# Reviewing a minibinder against a Corynebacterium winged helix-turn-helix regulator

A proline, the second of a consecutive pair, sits in a loop between two strands of the target, a winged helix-turn-helix transcriptional regulator from Corynebacterium. The binding site runs from this hairpin to neighbouring helices and is rich in basic and polar side chains. The starting design is a 93-residue minibinder. All structures and binding outcomes here are computational estimates, and none has been measured.

Target sequence, possibly one domain of the protein: MIKPVQLVVPHVDHNTSTEQAHEADNHGAPAGFSWDPFSRNCLSRDLFDTIGDKWAMLILLSIEDGPLRNGEIRDRVQGISPKMLNQRLGVLVEDGLVTRTSHHTVPPRVDYELTELGESVIEPVKGVYEWTISHMHKVMAFREQTPKAS

Starting binder: MKEKLLKIGKKIIDRLADKGKLPEDDKELAYIGLKGFVKLKTKKERKEFIKEMKKYSYYPDDFIDIEDDDDVNFGDVALKALKEVDKYIKENQ

The two are predicted to dock like this:
Amino acid sequence: MIKPVQLVVPHVDHNTSTEQAHEADNHGAPAGFSWDPFSRNCLSRDLFDTIGDKWAMLILLSIEDGPLRNGEIRDRVQGISPKMLNQRLGVLVEDGLVTRTSHHTVPPRVDYELTELGESVIEPVKGVYEWTISHMHKVMAFREQTPKAS
Amino acid sequence: MKEKLLKIGKKIIDRLADKGKLPEDDKELAYIGLKGFVKLKTKKERKEFIKEMKKYSYYPDDFIDIEDDDDVNFGDVALKALKEVDKYIKENQ
């Protein structure tokens, strides 16, 4: 028995279109790979983590209707620390969801605005926001029925 | 007069920008703010200018020591410089 041979399954099969469907679902991932935020080693998890962060969601919603200065964002996103706001804005800009535009006027101005990519994520983010508002009463009712630890 | 005010403000901007590793564009924005501020004629104009610059600062109140914080932006650096220049103006009236 001499079978150390790795059998490479033929990928070209005239009887199946699985290879075409698989490639169509690739969304620009490297060959033979898929974006999968369930995998802790996949880079798509970084984007998922960014969007799943409450501060990032609130920042994105705060500038949904147009450009804001960082102080205006801070005022709308109550409770965010200056450090957290700076960090989250940096990630959003780095990921291409937000653009930072400087204007050399007097006084100078810097605005944060959604990119086209950033606008595309508003619907799912707003969905999370609205779901929370619509269902908080159910969560509170359940909390009242649950025996409290004392 | 104005040259002395610019010197005071630029010294602060350069120090804080180096400490916080401020990008060159942000440093230039801070200089633009300083140059505009020193041209103001009245105390009321200076107060309104500072109020507007606070909108760009992560630390709009003076009690925060931003000199030890490496998470500063142009608004933090400019605001600190403007407040020190304003203090100098008040002390030499």

In the starting model, the binder's second and third helices lie along the target's hairpin, around His104, Pro107 and Pro108. The following binder loop reaches the target's Pro82 and Asn86, and the binder's fourth helix meets Pro108 and Val110. Every mutation is in the binder, and each mutant is built from and compared with the current lead, initially the starting design.

## Leu29Phe/Glu52Met

If the binder is edited by Leu29Phe/Glu52Met, it is predicted to bind much less strongly. In the current lead, Leu29 of the second helix rests against the target's Ser102, His104 and Pro108. Glu52 of the third helix forms a salt bridge with the target's Arg69 and touches Pro107.

The mutant cannot be placed reliably, so its contacts are unknown. Methionine cannot keep the salt bridge, and phenylalanine may crowd the hairpin, but the two effects cannot be separated. Neither mutation is kept.

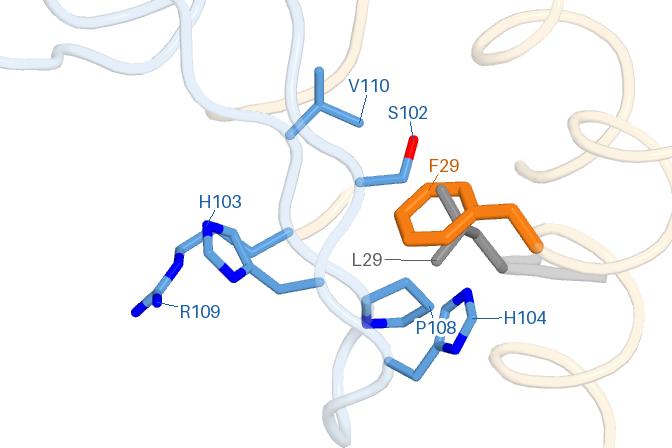
Leu29Phe near the target's Ser102, His104 and Pro108, with the old side chain gray, the new one orange and target residues blue. Here and below, any dashes link polar atoms that lie close in one sampled model; a bond that most other predictions lack is treated as absent in the text.

## Asp69Gln

In this model, Asp69Gln appears to leave the binder about as good at binding as before. Asp69, in a binder loop, only grazes the target's Lys83, and glutamine finds no lasting partner. Some contacts elsewhere lapse, including the backbone hydrogen bond between binder Tyr56 and target Asn70. The charge at this peripheral position seems to matter little, and the current lead stands.

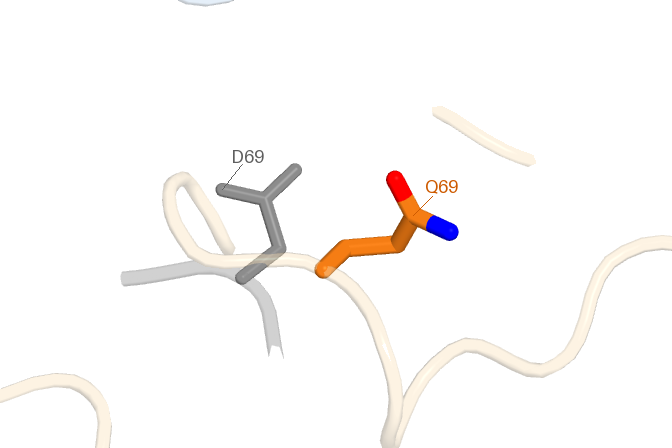
Asp69Gln, with the old binder laid onto the new pose and no target residue near enough to draw.

## Leu29Ile/Tyr58Thr

With Leu29Ile/Tyr58Thr, binding drops sharply, per the model. Leu29 lies against the hairpin, while Tyr58, in the loop after the binder's third helix, spreads over the target's Asn70, Pro82, Leu85 and Asn86.

No trustworthy arrangement of the complex emerges. Isoleucine branches closer to the backbone than leucine and may fit the helix and hairpin less well, while threonine covers much less surface than tyrosine. Both mutants that replace Leu29 fare badly, which casts suspicion on that change, although each carries a second mutation. The pair is dropped.

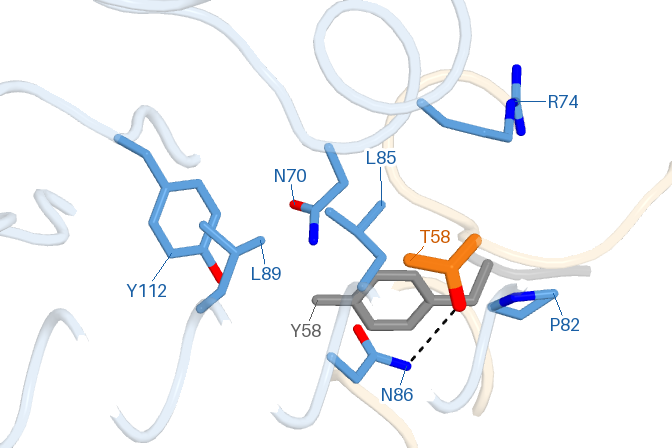
Tyr58Thr beside the target's Asn70, Pro82, Leu85 and Asn86.

## Lys54Tyr/Pro60Trp

A binder carrying Lys54Tyr/Pro60Trp is expected to bind less strongly. Lys54, in the third helix, has no consistent contact with the target, and the loop residue Pro60 only brushes the target's Arg74. The model is unsure where the mutant sits, and the old contacts do not explain the loss. Exchanging a rigid proline for a bulky tryptophan could reshape the loop, but that is conjecture. The current lead is unchanged.

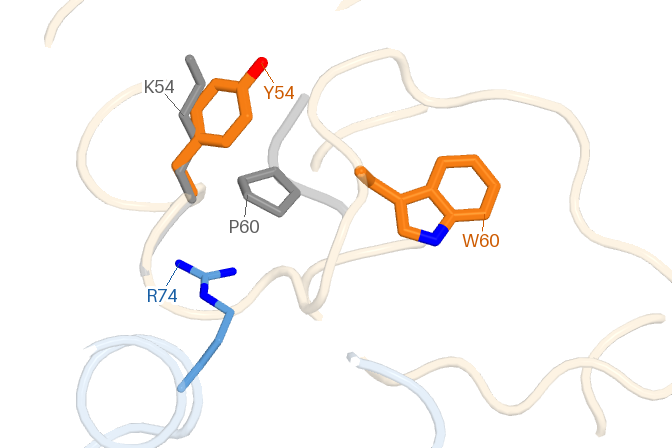
Pro60Trp and Lys54Tyr, shown with the target's Arg74.

## Tyr58Phe/Asp69Asn

Tyr58Phe/Asp69Asn appears to make the modelled binder no better or worse at binding. Without the hydroxyl, the ring at binder position 58 still meets the target's Asn70, Leu85 and Asn86, and it trades Pro82 for Leu89. Binder Asn69 skims the target's Lys83 just as aspartate does, and binder Pro60 settles against the target's Arg74. Neither the hydroxyl nor the charge seems necessary. The mutations are not carried forward.

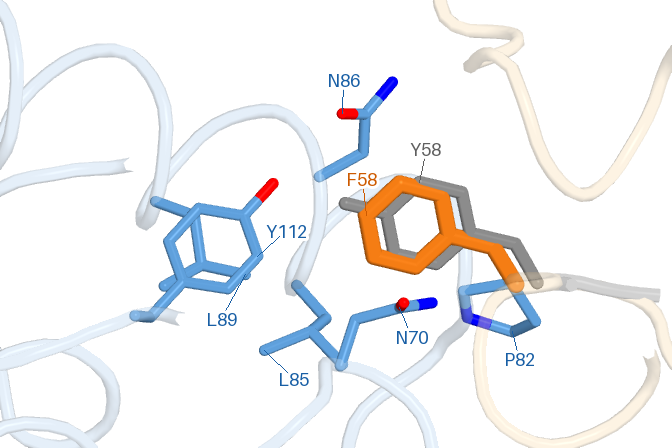
Tyr58Phe among the target's Asn70, Pro82, Leu85, Asn86 and Leu89.

## Asp25Glu/Asn73His

Testing Asp25Glu/Asn73His lowers predicted binding. In the current lead, Asp25 of the second helix hydrogen-bonds to the target's Ser102 and His104, and the loop residue Asn73 lightly touches the target's Asn70. The mutant's position on the target is uncertain. A longer acid might miss those hydrogen bonds in this background, or a histidine ring might fit the loop poorly. Both mutations are set aside.

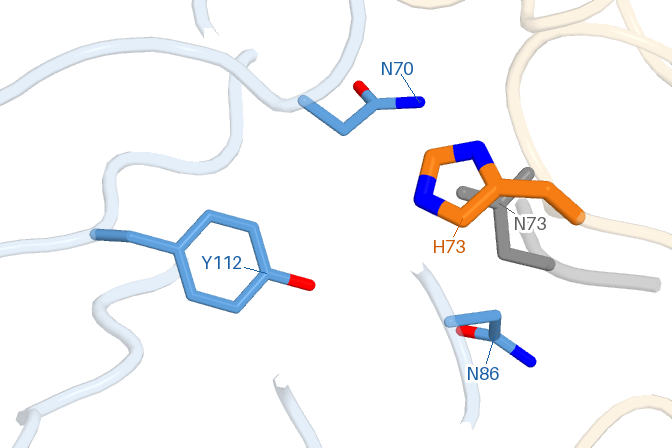
Asn73His near the target's Asn70, Asn86 and Tyr112.

## Tyr58Ile

If Tyr58Ile is made alone, the binder is predicted to bind about as strongly as before. Isoleucine reaches the same target residues as tyrosine: Asn70, Pro82, Leu85 and Asn86. The backbone hydrogen bond between binder Tyr56 and target Asn70 disappears at no evident cost. This patch apparently does not require an aromatic ring, and the current lead stays.

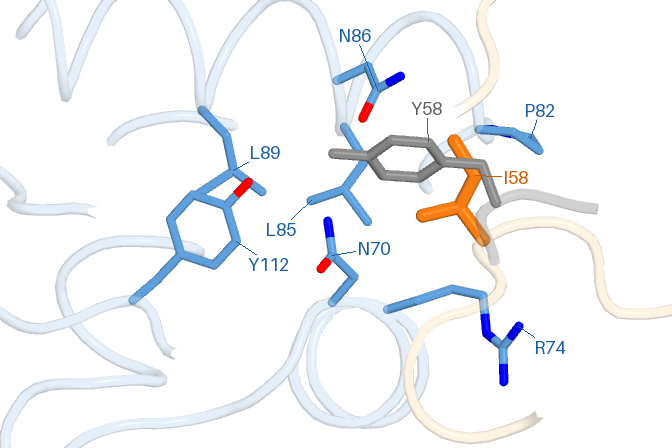
Tyr58Ile with the target's Asn70, Pro82, Leu85 and Asn86.

## Phe74Trp

In this model, Phe74Trp appears to leave the binder better at binding the target. Phe74, in the binder's fourth helix, lies against the target's Pro108 and Val110, and tryptophan keeps the same partners. Proline and valine offer a nonpolar surface that suits a flat aromatic ring, so the larger indole probably covers it more fully. Because the mutation is made alone, the gain can be assigned to it. This mutant becomes the current lead.

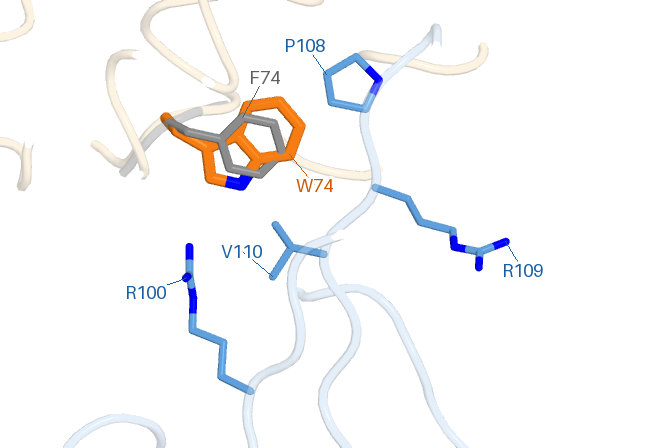
Phe74Trp beside the target's Pro108, Arg109 and Val110.

## Lys54His/Tyr58Ser

With Lys54His/Tyr58Ser, binding rises, per the model. Where binder Lys54 has no regular partner, His54 makes a backbone hydrogen bond with the target's Arg74. Ser58 retains only the target's Pro82 from the tyrosine's broad footprint, and neighbouring binder Tyr59 also gains a backbone hydrogen bond with Arg74.

Other contacts go: binder Met53 leaves target Pro108, binder Tyr56 loses its backbone bond with target Asn70, and binder Asp71 leaves target Lys83. A small residue at position 58 may let the loop settle closer to the target's Arg74, but neither mutation can be credited alone. Both join Trp74 in the current lead.

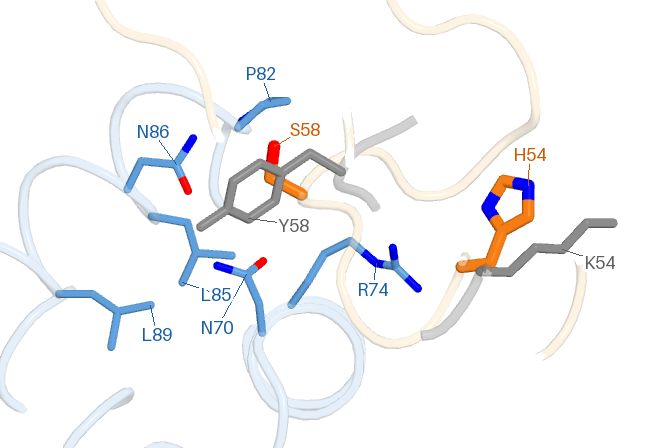
Tyr58Ser and Lys54His, shown with the target's Arg74, Pro82 and Asn86.

## Glu52Phe

If the binder takes Glu52Phe, it is expected to bind less strongly. Phenylalanine keeps the contact with the target's Pro107 and adds Arg109, but gives up the salt bridge with the target's Arg69. Binder Phe49 also loses the target's Val106.

There are compensations. Binder Met53 regains target Pro108, binder Asp71 engages target Lys83 and Asn86, and binder Lys55 no longer holds its positive charge near target Arg69. These evidently fall short, suggesting that the arginine is better met by an acid than by a nonpolar group. The result with Leu29Phe/Glu52Met fits that reading. Glu52 stays.

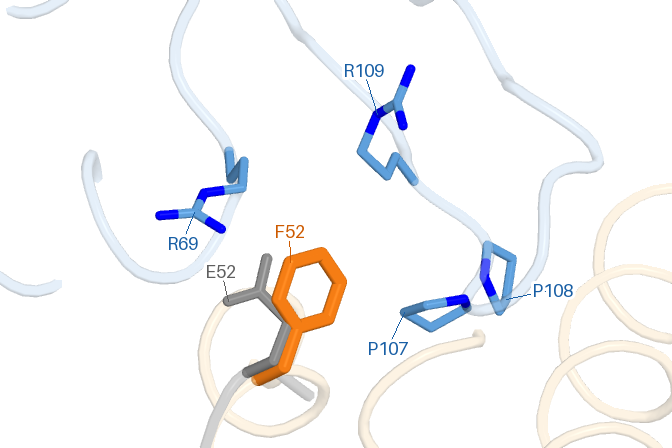
Glu52Phe near the target's Arg69, Pro107 and Arg109.

## Glu28Gln

In the model, Glu28Gln seems to leave binding essentially unchanged. Glu28, in the binder's second helix, leans against the target's His104, whereas glutamine makes no persistent contact. The interaction appears dispensable, perhaps because other binder residues also flank the histidine. The mutation is not adopted.

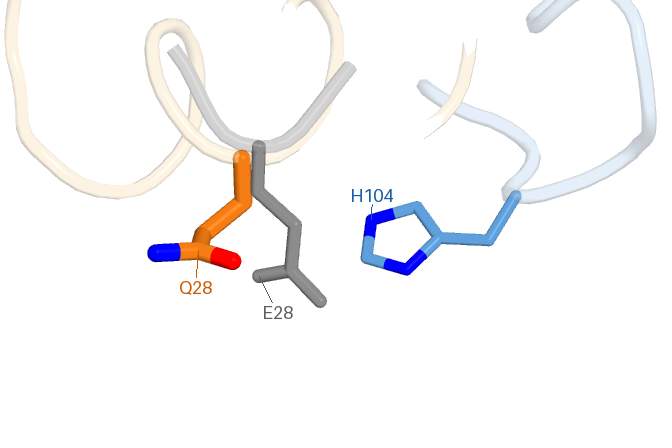
Glu28Gln next to the target's His104.

## Tyr56Ser

Testing Tyr56Ser raises predicted binding. Tyr56, at the end of the binder's third helix, hydrogen-bonds to the target's Arg69 and lies against Arg69, Arg109 and Val110. Serine makes only glancing contact with the target's Arg69, Asn70, Gly71, Pro108 and Arg109, and binder His54 loses its backbone bond with the target's Arg74.

The new contacts form further along the chain. Binder Asp71 comes against the target's Lys83 and makes a backbone hydrogen bond with Asn86, and binder Asn73 also hydrogen-bonds to Asn86. Removing the ring may let the binder seat more comfortably, despite the direct contacts it sacrifices. Ser56 is added to the current lead.

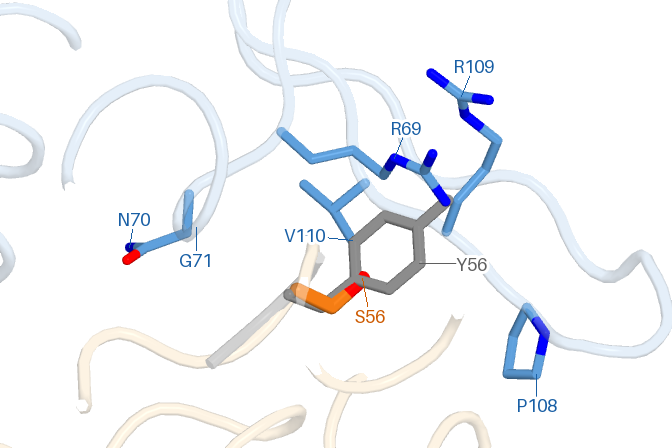
Tyr56Ser among the target's Arg69, Asn70, Gly71, Pro108, Arg109 and Val110.

## Asp25Glu

If Asp25Glu is made by itself, the binder is predicted to bind just about as strongly. In the current lead, Asp25 no longer holds its starting hydrogen bonds, and glutamate is equally detached from the target. This makes Asn73His a plausible cause of the earlier Asp25Glu/Asn73His loss, but does not isolate it, because the interface has since shifted. Asp25 is retained.

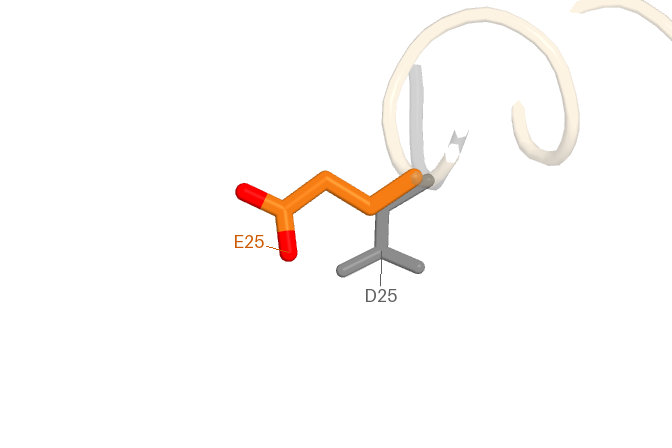
Asp25Glu, with no target residue close enough to show.

## Ile66Val/Asp69Ala

In this model, Ile66Val/Asp69Ala appears to make little difference to binding. Neither binder loop position engages the target consistently, before or after. The hydrogen bonds linking binder Asp71 and Asn73 to the target's Asn86 both vanish, so those bonds alone are unlikely to explain the gain from Tyr56Ser. The current lead stands.

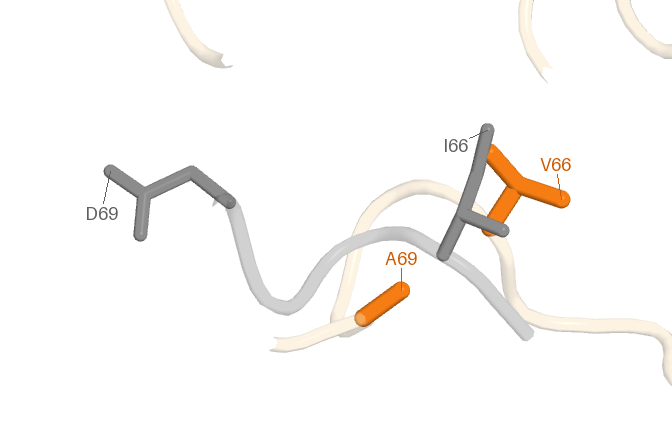
Ile66Val and Asp69Ala, with no target residue within drawing range.

## Asp62Asn/Asp71Ser

With Asp62Asn/Asp71Ser, binding holds steady, per the model. Binder loop position 62 stays clear of the target with either side chain. Ser71 preserves the aspartate's contact with the target's Lys83 and its backbone hydrogen bond with Asn86, but loses a hydrogen bond to Gln87. Although the site is basic, these acids seem to contribute little. Neither mutation is kept.

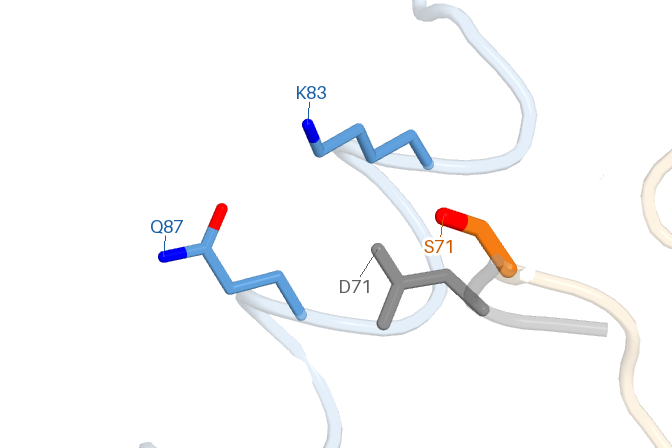
Asp71Ser near the target's Lys83 and Gln87.

## Asp70Glu

A binder edited by Asp70Glu is expected to bind about as well as the current lead. The mutation lengthens an acidic side chain in the binder's loop, and neither version finds a stable partner on the target. With the charge conserved and no contact at stake, little change is unsurprising. Asp70 remains.

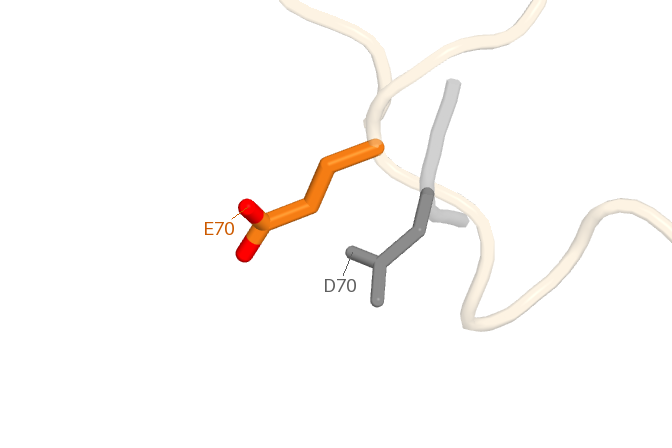
Asp70Glu, with no target residue nearby to draw.

## Asp71Ser

Asp71Ser alone appears to leave the modelled binder no better or worse at binding. Serine again keeps the contact with the target's Lys83 and the backbone bond with Asn86 while losing Gln87. This supports the view that the carboxylate at binder position 71 is optional, since a bond made through the backbone can survive a change of side chain. The current lead is unchanged.

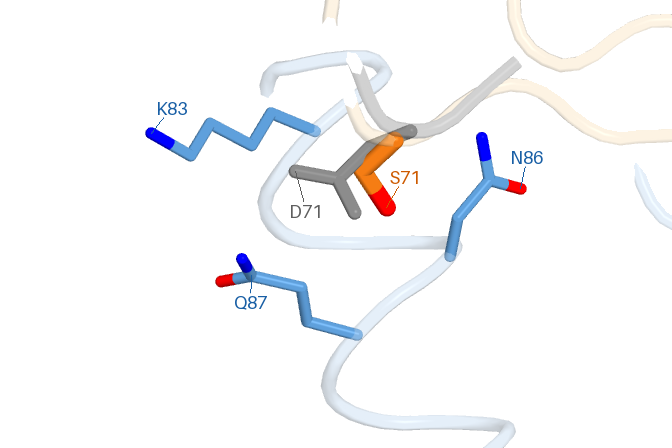
Asp71Ser with the target's Lys83, Asn86 and Gln87.

## Asp26Glu/Met53Phe

Testing Asp26Glu/Met53Phe reduces predicted binding. Glu26, in the binder's second helix, keeps the aspartate's salt bridge with the target's Arg100 and also lies against that side chain. Phe53, in the third helix, adds the target's Pro108 to the methionine's contact with Pro107.

Binder Asn73 loses its hydrogen bond to the target's Asn86, but that bond also disappears with Ile66Val/Asp69Ala at no apparent cost. The contacts therefore do not explain the decline, and neither mutation can be singled out. Both are discarded.

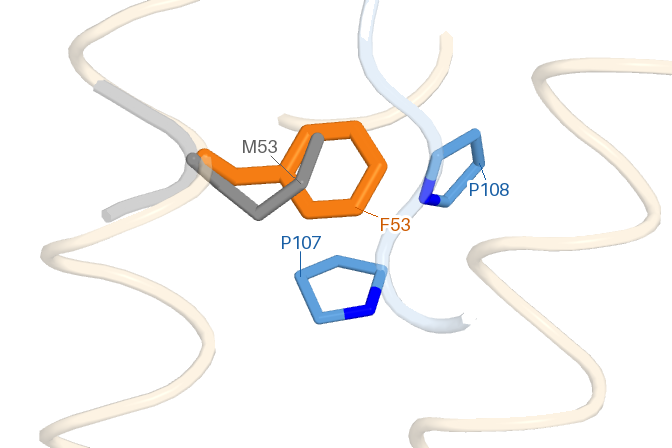
Met53Phe against the target's Pro107 and Pro108.

## The resulting design

The best design overall carries Lys54His/Tyr56Ser/Tyr58Ser/Phe74Trp. It is predicted to bind far better than the starting binder, and its interface is modelled with confidence.

Final binder: MKEKLLKIGKKIIDRLADKGKLPEDDKELAYIGLKGFVKLKTKKERKEFIKEMHKSSSYPDDFIDIEDDDDVNWGDVALKALKEVDKYIKENQ

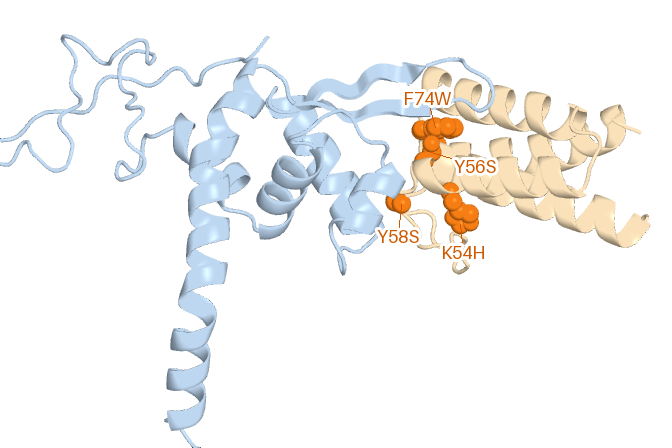
The whole final complex, with the target pale blue, the binder pale orange and side chains that differ from the start as orange spheres.

## What this target wants from a binder

The predictions favor nonpolar cover for the target's hairpin. Binder Leu29 and Ile32 flank the target's His104, Phe49 and Met53 meet Pro107, and Trp74 lies across Pro108, Arg109 and Val110. Tryptophan is preferred to phenylalanine at binder position 74. Leucine is the prudent choice at 29, although its replacements are tested only in pairs.

They also favor keeping acids that face the target's arginines. Binder Glu52 pairs with Arg69 and has the more direct support, while binder Asp26 pairs with Arg100. The loop acids at binder positions 62, 69 and 71 appear replaceable.

Near the end of the binder's third helix, the predictions favor small polar residues: serine at 56, and serine at 58 together with His54. In the final model, Ser58 touches the target's Pro82 and hydrogen-bonds to Asn86. Backbone hydrogen bonds link binder Lys55 to target Gly71, and binder Ser57 and Tyr59 to target Arg74.

The predictions argue against a nonpolar residue at binder position 52, a return to tyrosine at 56, and the combinations Leu29Ile/Tyr58Thr, Lys54Tyr/Pro60Trp, Asp25Glu/Asn73His and Asp26Glu/Met53Phe. Added bulk is favored where binder position 74 meets the hairpin, but elsewhere a side chain that touches more of the target does not reliably improve predicted binding.